# Minibinder design against a Desulfonauticus response regulator receiver domain

The target was a response regulator receiver domain-containing protein from Desulfonauticus; the sequence used may represent one domain of it.

Target sequence: MIISTILIVDDEKDYLSALAERLELRGYLCLKSINGEQAIKIIKEKKPDLVLLDLKMPGISGIEVLKWIYENHPNLPVFIITGHGSTKEKELCLELGAKEYLNKPVDFQKLLQKIRELE

Starting 72-residue minibinder: QSLFEEFRAIYRLARKKAKEGKITPEEGKEYIQMLYSILPNMNASEDLKQLLIEMIYDLEEEIERFFAQQNQ

Predicted starting complex, target first:
Amino acid sequence: MIISTILIVDDEKDYLSALAERLELRGYLCLKSINGEQAIKIIKEKKPDLVLLDLKMPGISGIEVLKWIYENHPNLPVFIITGHGSTKEKELCLELGAKEYLNKPVDFQKLLQKIRELE
Amino acid sequence: QSLFEEFRAIYRLARKKAKEGKITPEEGKEYIQMLYSILPNMNASEDLKQLLIEMIYDLEEEIERFFAQQNQ
């Protein structure tokens, strides 16, 4: 598997922009979404190779987006990146096919390592 | 223009000058100090501030690699 295009989903616009820039400096093409509804639209239209998904967003939640991906694009890898993490939420995300579950603040070197493990 | 946008502008300028070989070691240190000076006044989440600190580390390493290559 080759990871070229990464969709980042997070409602904090500046965090989203900064993380995208960092990944782009490593050679990835980043797509950005500030909510779950836009994320689903981008997935349908652009077919990214990886989704980095925050759980807590206004509107539909990251878990709802993850469920939708699980049902409609089961081969699309999803990394959960969240500041909120109960053990129950982590277990649910993994059951819904999340490849990784990472707590904020995200260790960028660990993130890069996990992406390379998919390749 | 927000402090976040100002941080990004300075970051990009410093990277550009380093890649073009138009930066001295002293200028590199000045850019790094300027970026660190912006963070305490920035209205940003702790997650964002931590990410920006890591970006400063990346820039510092990039500048050091540039000078290490010149001294081989």
């Amino acid at each position: 598997m080759i990871i070229s295009t990464i969709l980042i989903v997070d409602d904090e616009k500046d965090y989203l922009s900064a993380l995208a820039e960092r990944l782009e400096l490593r050679g990835y093409l980043c797509l950005k979404s500030i909510n779950g509804e836009q994320a689903i639209k981008i997935i349908k239209e652009k077919k990214p190779d990886l989704v980095l998904l925050d759980l807590k967003m206004p509107g539909i939640s990251g878990i709802e987006v993850l469920k939708w991906i699980y049902e409609n694009h089961p081969n699309l890898p999803v990394f959960i990146i969240t500041g909120h993490g109960s053990t129950k939420e982590k277990e649910l995300c993994l059951e819904l096919g999340a490849k990784e579950y990472l707590n904020k603040p995200v260790d960028f070197q660990k993130l890069l390592q996990k992406i390379r493990e998919l390749e | 223009q927000s402090l976040f946008e100002e941080f990004r502008a300075i970051y990009r300028l410093a990277r550009k000058k380093a890649k073009e070989g138009k930066i001295t070691p002293e200028e590199g240190k000045e850019y790094i100090q300027m970026l660190y000076s912006i963070l305490p006044n920035m209205n940003a989440s702790e997650d964002l501030k931590q990410l920006l600190i890591e970006m400063i580390y990346d820039l510092e390493e990039e500048i050091e690699r540039f000078f290490a290559q010149q001294n081989q």

The site was a helical face of the target running from Asp14 to Arg26, together with loop residues Lys104, Pro105 and Val106. The binder met it mainly with helices 1 and 3. All structures and outcomes here were computed, not measured in an experiment. Each step changed the working design, meaning the best one so far, and was compared with it.

## 1. D58A

Under D58A, predicted affinity for the target went down. Asp58, in binder helix 3, had formed a salt bridge with target Arg22, which alanine only grazed. Losing that charge pair probably explained the drop, and Asp58 was retained.

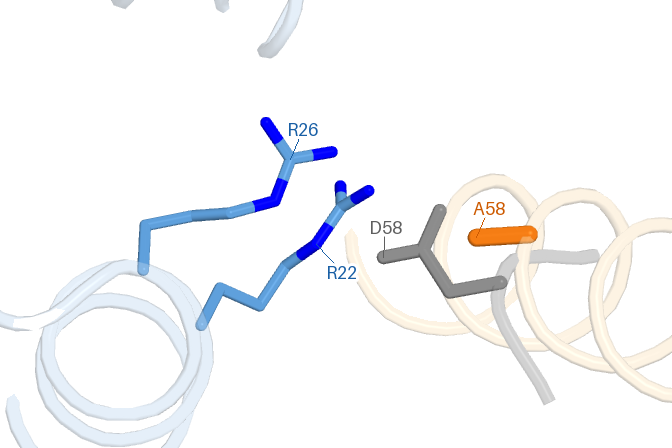
D58A beside target Arg22 and Arg26, with the old side chain in gray, the new one in orange and target residues in blue. Each close-up shows one of several predicted models, with close polar atoms joined by dashes; the text counts only contacts that most of the models share.

## 2. F7W

Here F7W was examined, and modelled binding was enhanced by it. Neither ring at this helix 1 position made steady contact with the target. Nearby, binder Arg12 gained packing against target Glu21, while binder Arg8 lost its salt bridge to it. These contacts did not clearly explain the gain. F7W entered the working design.

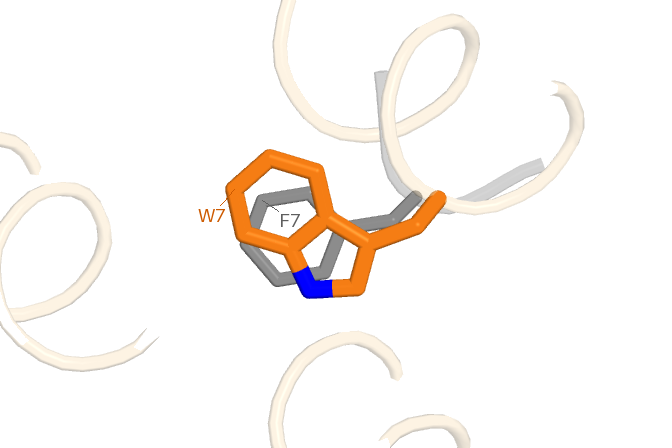
F7W, with no target residue close enough to be drawn.

## 3. R15Y

R15Y on the binder raised predicted binding. Both arginine and tyrosine at this helix 1 position packed against target Leu25, but an uncharged ring plausibly suited the leucine better.

Elsewhere, binder Arg8 regained its bridge to target Glu21, binder Met55 reached target Ala18, and binder Asp58 added a bridge to target Arg26. Binder Leu51 lost contact with target Arg22. The benefit may therefore have been partly indirect. R15Y was carried forward.

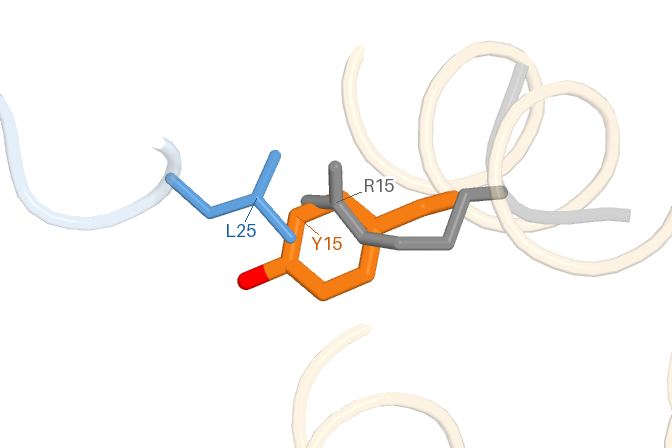
R15Y beside target Leu25.

## 4. A68K

The A68K variant had expected binding on par with the working design. Neither side chain, late in binder helix 3, engaged the target steadily, which fitted the neutral result. Ala68 stayed.

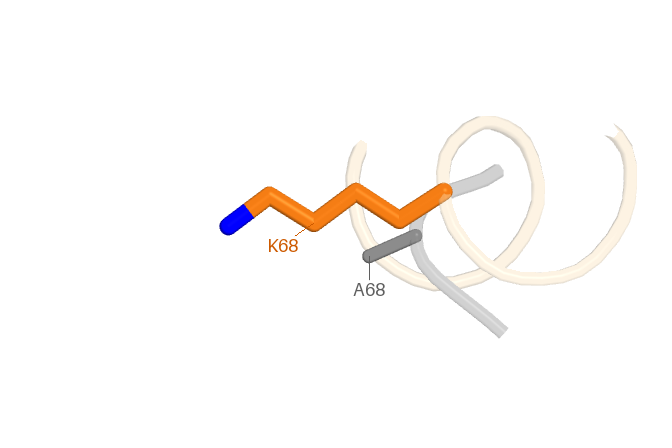
A68K, with no target residue near enough to show.

## 5. S45M and L48M

In the variant with S45M and L48M, predicted recognition of the target was far poorer. Binder loop residue Ser45 had hydrogen-bonded to target Glu12, which methionine hardly reached. In helix 3, Leu48 had rested on target Asp14, whereas Met48 spread onto target Tyr15 and Ala18 as well. Binder Asp47 lost its contact with that tyrosine.

The lost hydrogen bond, a poorer fit at position 48, or both could have been responsible. Neither change was kept.

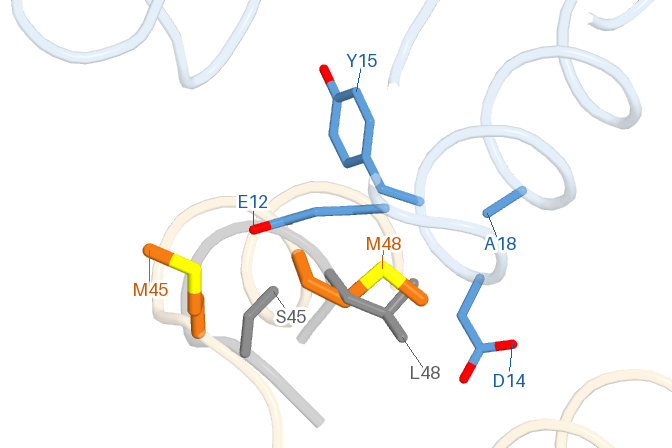
S45M and L48M beside target Glu12, Asp14, Tyr15 and Ala18.

## 6. L51R and L52A

Together, L51R and L52A in the binder greatly weakened modelled binding. In helix 3, Leu51 had packed against target Tyr15, Ala18 and Leu19, while Leu52 only brushed Ala18. The variant could not be placed reliably on the target, so its contacts were unknown.

Putting a charge into a hydrophobic patch was a likely cause, but trimming Leu52 might also have disturbed the binder's own packing. Both leucines stayed.

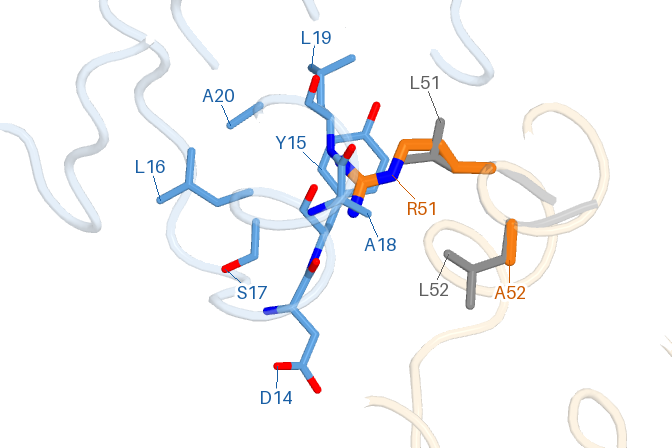
L51R and L52A, with the variant laid onto the earlier design's pose near target Tyr15, Ala18 and Leu19.

## 7. N43D

Under N43D, computed affinity held steady. This binder loop position had no lasting target contact as either asparagine or aspartate, so the added charge apparently had little to act on. The change was not adopted.

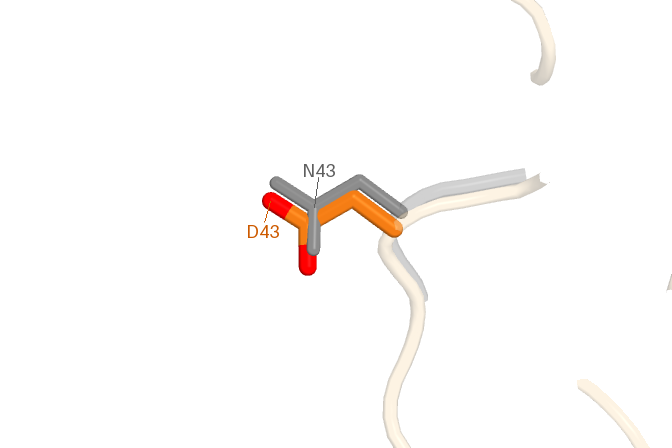
N43D, with no target residue within drawing range.

## 8. L51I

Here L51I was examined, and predicted binding was diminished by it. Isoleucine kept binder Leu51's contacts with target Tyr15, Ala18 and Leu19 and added Arg22, so the contacts alone did not explain the loss. Isoleucine branches closer to the backbone and may have fitted the patch or the helix less comfortably. Leu51 was retained.

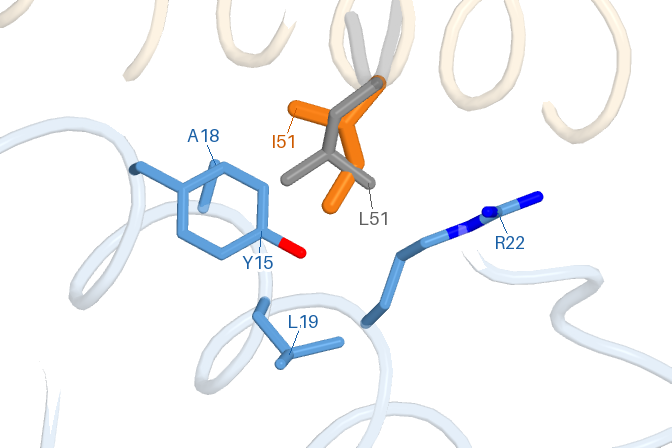
L51I beside target Tyr15, Ala18, Leu19 and Arg22.

## 9. E54R

E54R on the binder sent expected binding sharply down. Glu54, in helix 3, had formed a salt bridge with target Arg22; arginine lay against target Pro105 instead. Replacing an attractive charge pair with like charges probably cost much more than the proline contact returned. Glu54 stayed.

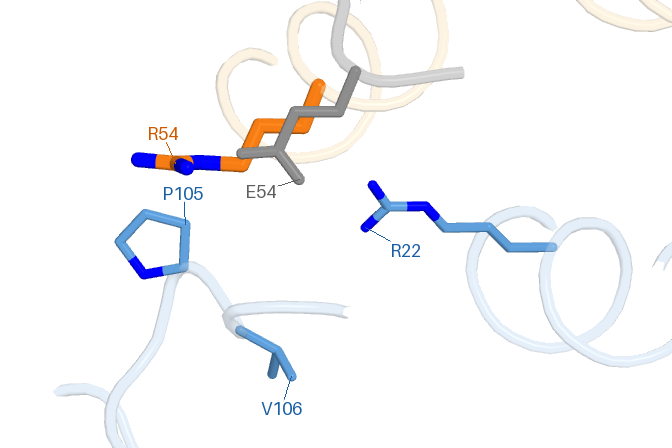
E54R beside target Arg22, Pro105 and Val106.

## 10. D58E

The D58E variant was predicted to bind more weakly than the working design. Like aspartate, glutamate bridged to both target Arg22 and Arg26. Binder Arg8, however, came close to the like-charged target Lys32. The longer acid may have held its bridges with poorer geometry or nudged the binder, suggesting that length mattered here as well as charge. Asp58 remained.

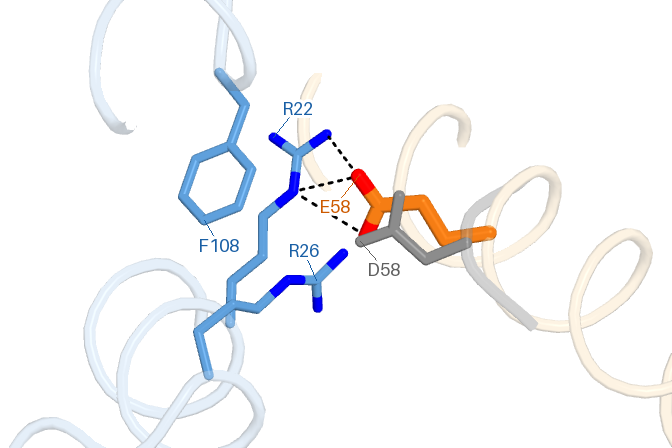
D58E beside target Arg22, Arg26 and Phe108.

## 11. F4L

In the F4L variant, modelled recognition of the target was poorer. Phe4, early in binder helix 1, had covered target Asp14, Ser17 and Ala18, but leucine reached only Asp14. Binder Met55 also lost target Ala18, and binder Asp47 approached the like-charged target Glu12.

Binder Arg8 gained packing and a hydrogen bond with target Ser17, apparently too little to replace the ring's broad coverage. Phe4 was kept.

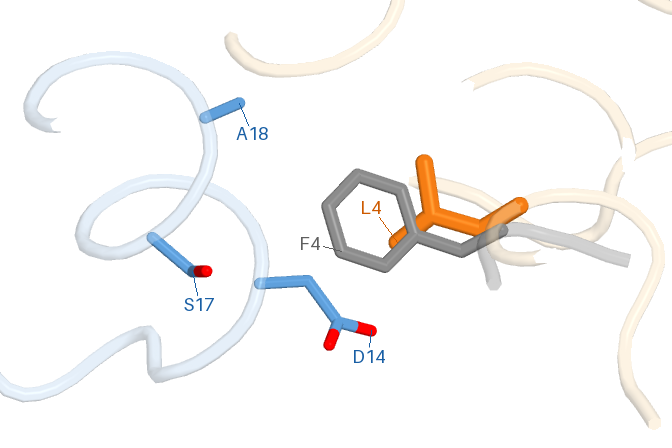
F4L beside target Asp14, Ser17 and Ala18.

## 12. D47S

D47S in the binder left predicted binding about as it was. Serine, near the start of helix 3, packed against target Tyr15 and Lys104 as aspartate had. Asp47 had formed no salt bridge with the lysine, and its charge seemed to offer little net benefit. The working design was unchanged.

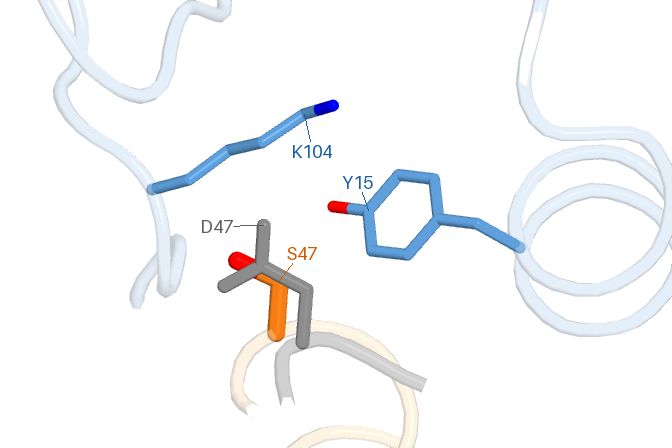
D47S beside target Tyr15 and Lys104.

## 13. L48R

Under L48R, predicted affinity fell steeply. Binder Leu48 had packed against target Asp14, but the arginine variant settled into no dependable binding position. Although an arginine beside an aspartate could in principle form a salt bridge, the long, charged side chain perhaps did not fit this space. Leu48 stayed.

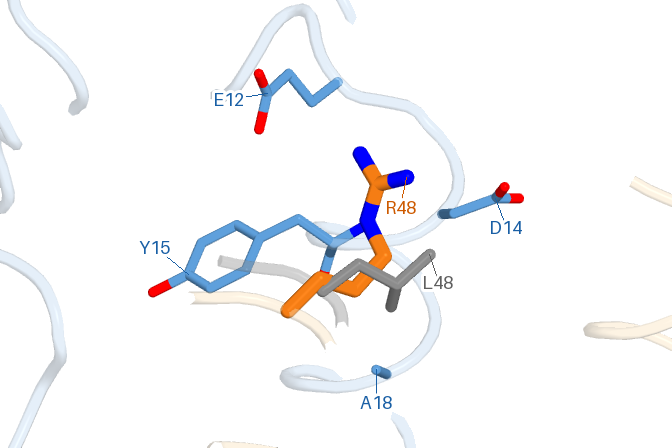
L48R near target Glu12, Asp14, Tyr15 and Ala18.

## 14. L48F

Here L48F was examined, and computed binding was greatly diminished by it. Like methionine in step 5, phenylalanine extended beyond target Asp14 to Tyr15 and Ala18. Again, binder Ser45 lost its hydrogen bond to target Glu12, and binder Asp47 left target Tyr15. Asp47 now touched target Pro105, and binder Glu54 gained a backbone hydrogen bond with target Arg22.

The replacements tried at position 48 all reached farther than leucine, suggesting a tight space where extra reach displaced neighbours. The change was discarded.

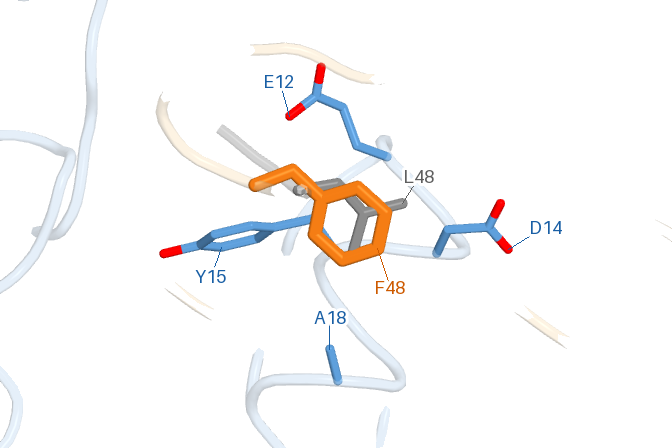
L48F beside target Glu12, Asp14, Tyr15 and Ala18.

## 15. R8M and D47L

R8M and D47L on the binder raised predicted binding. In helix 1, Met8 packed against target Glu21 in place of Arg8's salt bridge. In helix 3, Leu47 lay against target Lys104 and Pro105, whereas aspartate had touched target Tyr15 and Lys104. Binder Ser45 lost its hydrogen bond to target Glu12, so that bond appeared dispensable.

Leucine plausibly suited the proline ring and the lysine's hydrocarbon stem, while binder Arg12 still supplied a charge partner for Glu21. Neither change was tried alone, so the credit could not be divided. Both entered the working design.

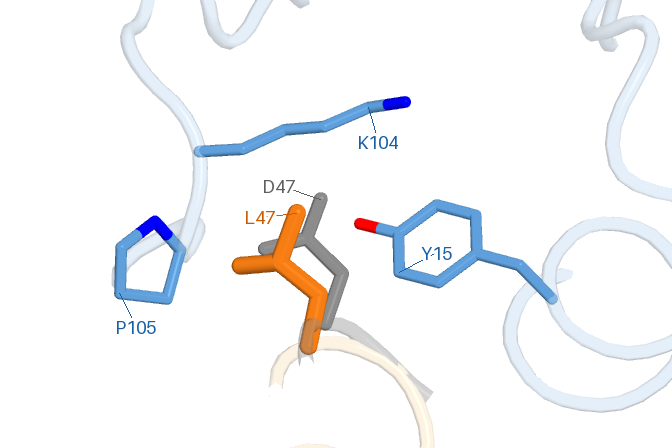
D47L beside target Tyr15, Lys104 and Pro105.

## 16. E54K

The E54K variant had weaker expected binding than the working design. Binder Glu54's salt bridge to target Arg22 gave way to a glancing lysine contact, although binder Ser45 recovered its hydrogen bond to target Glu12. As in step 9, reversing the charge beside Arg22 was the likely cause. Glu54 was retained.

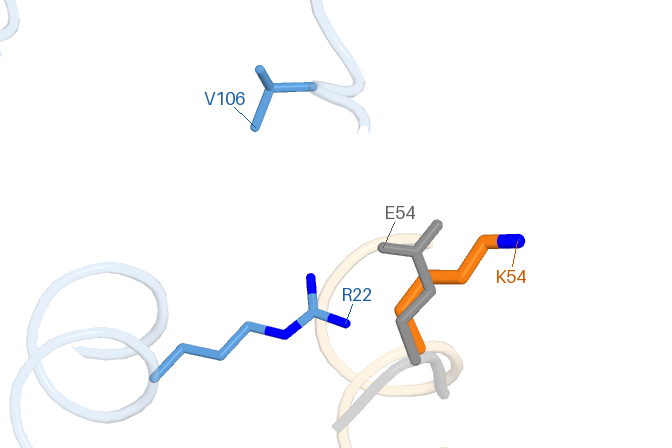
E54K beside target Arg22 and Val106.

## The final design and what the target favored

The best design came from step 15 and carried F7W, R8M, R15Y and D47L. It was predicted to bind far better than the starting design, with a confidently modelled interface.

Final sequence: QSLFEEWMAIYRLAYKKAKEGKITPEEGKEYIQMLYSILPNMNASELLKQLLIEMIYDLEEEIERFFAQQNQ

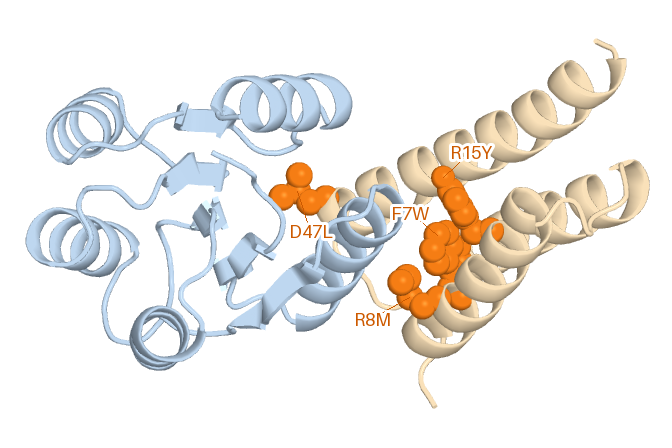
The final complex, with the target in pale blue, the binder in pale orange and side chains differing from the start as orange spheres.

The predictions favored a hydrophobic centre with closely fitted side chains. Binder Leu51 covered target Tyr15, Ala18 and Leu19, binder Leu48 sat on target Asp14, and binder Met55 lay across target Ala18, Glu21 and Arg22. Beside them, the target's Arg22 and Arg26 called for acids: glutamate at binder position 54 and aspartate at 58.

In helix 1, the predictions favored phenylalanine at 4, over target Asp14, Ser17 and Ala18, and tyrosine at 15, which joined binder Tyr11 on target Leu25. Binder Arg12 kept the salt bridge to target Glu21. Methionine at 8 and leucine at 47 were favored as a pair, and tryptophan at 7 helped without steady target contact. The changes tried at binder positions 43 and 68 made little difference.

The predictions argued against positive charge at binder position 54, removing or lengthening the acid at 58, a smaller side chain at 4, and longer or bulkier ones at 48. They also disfavored replacing Leu51, even with isoleucine: touching more target residues did not by itself improve modelled binding.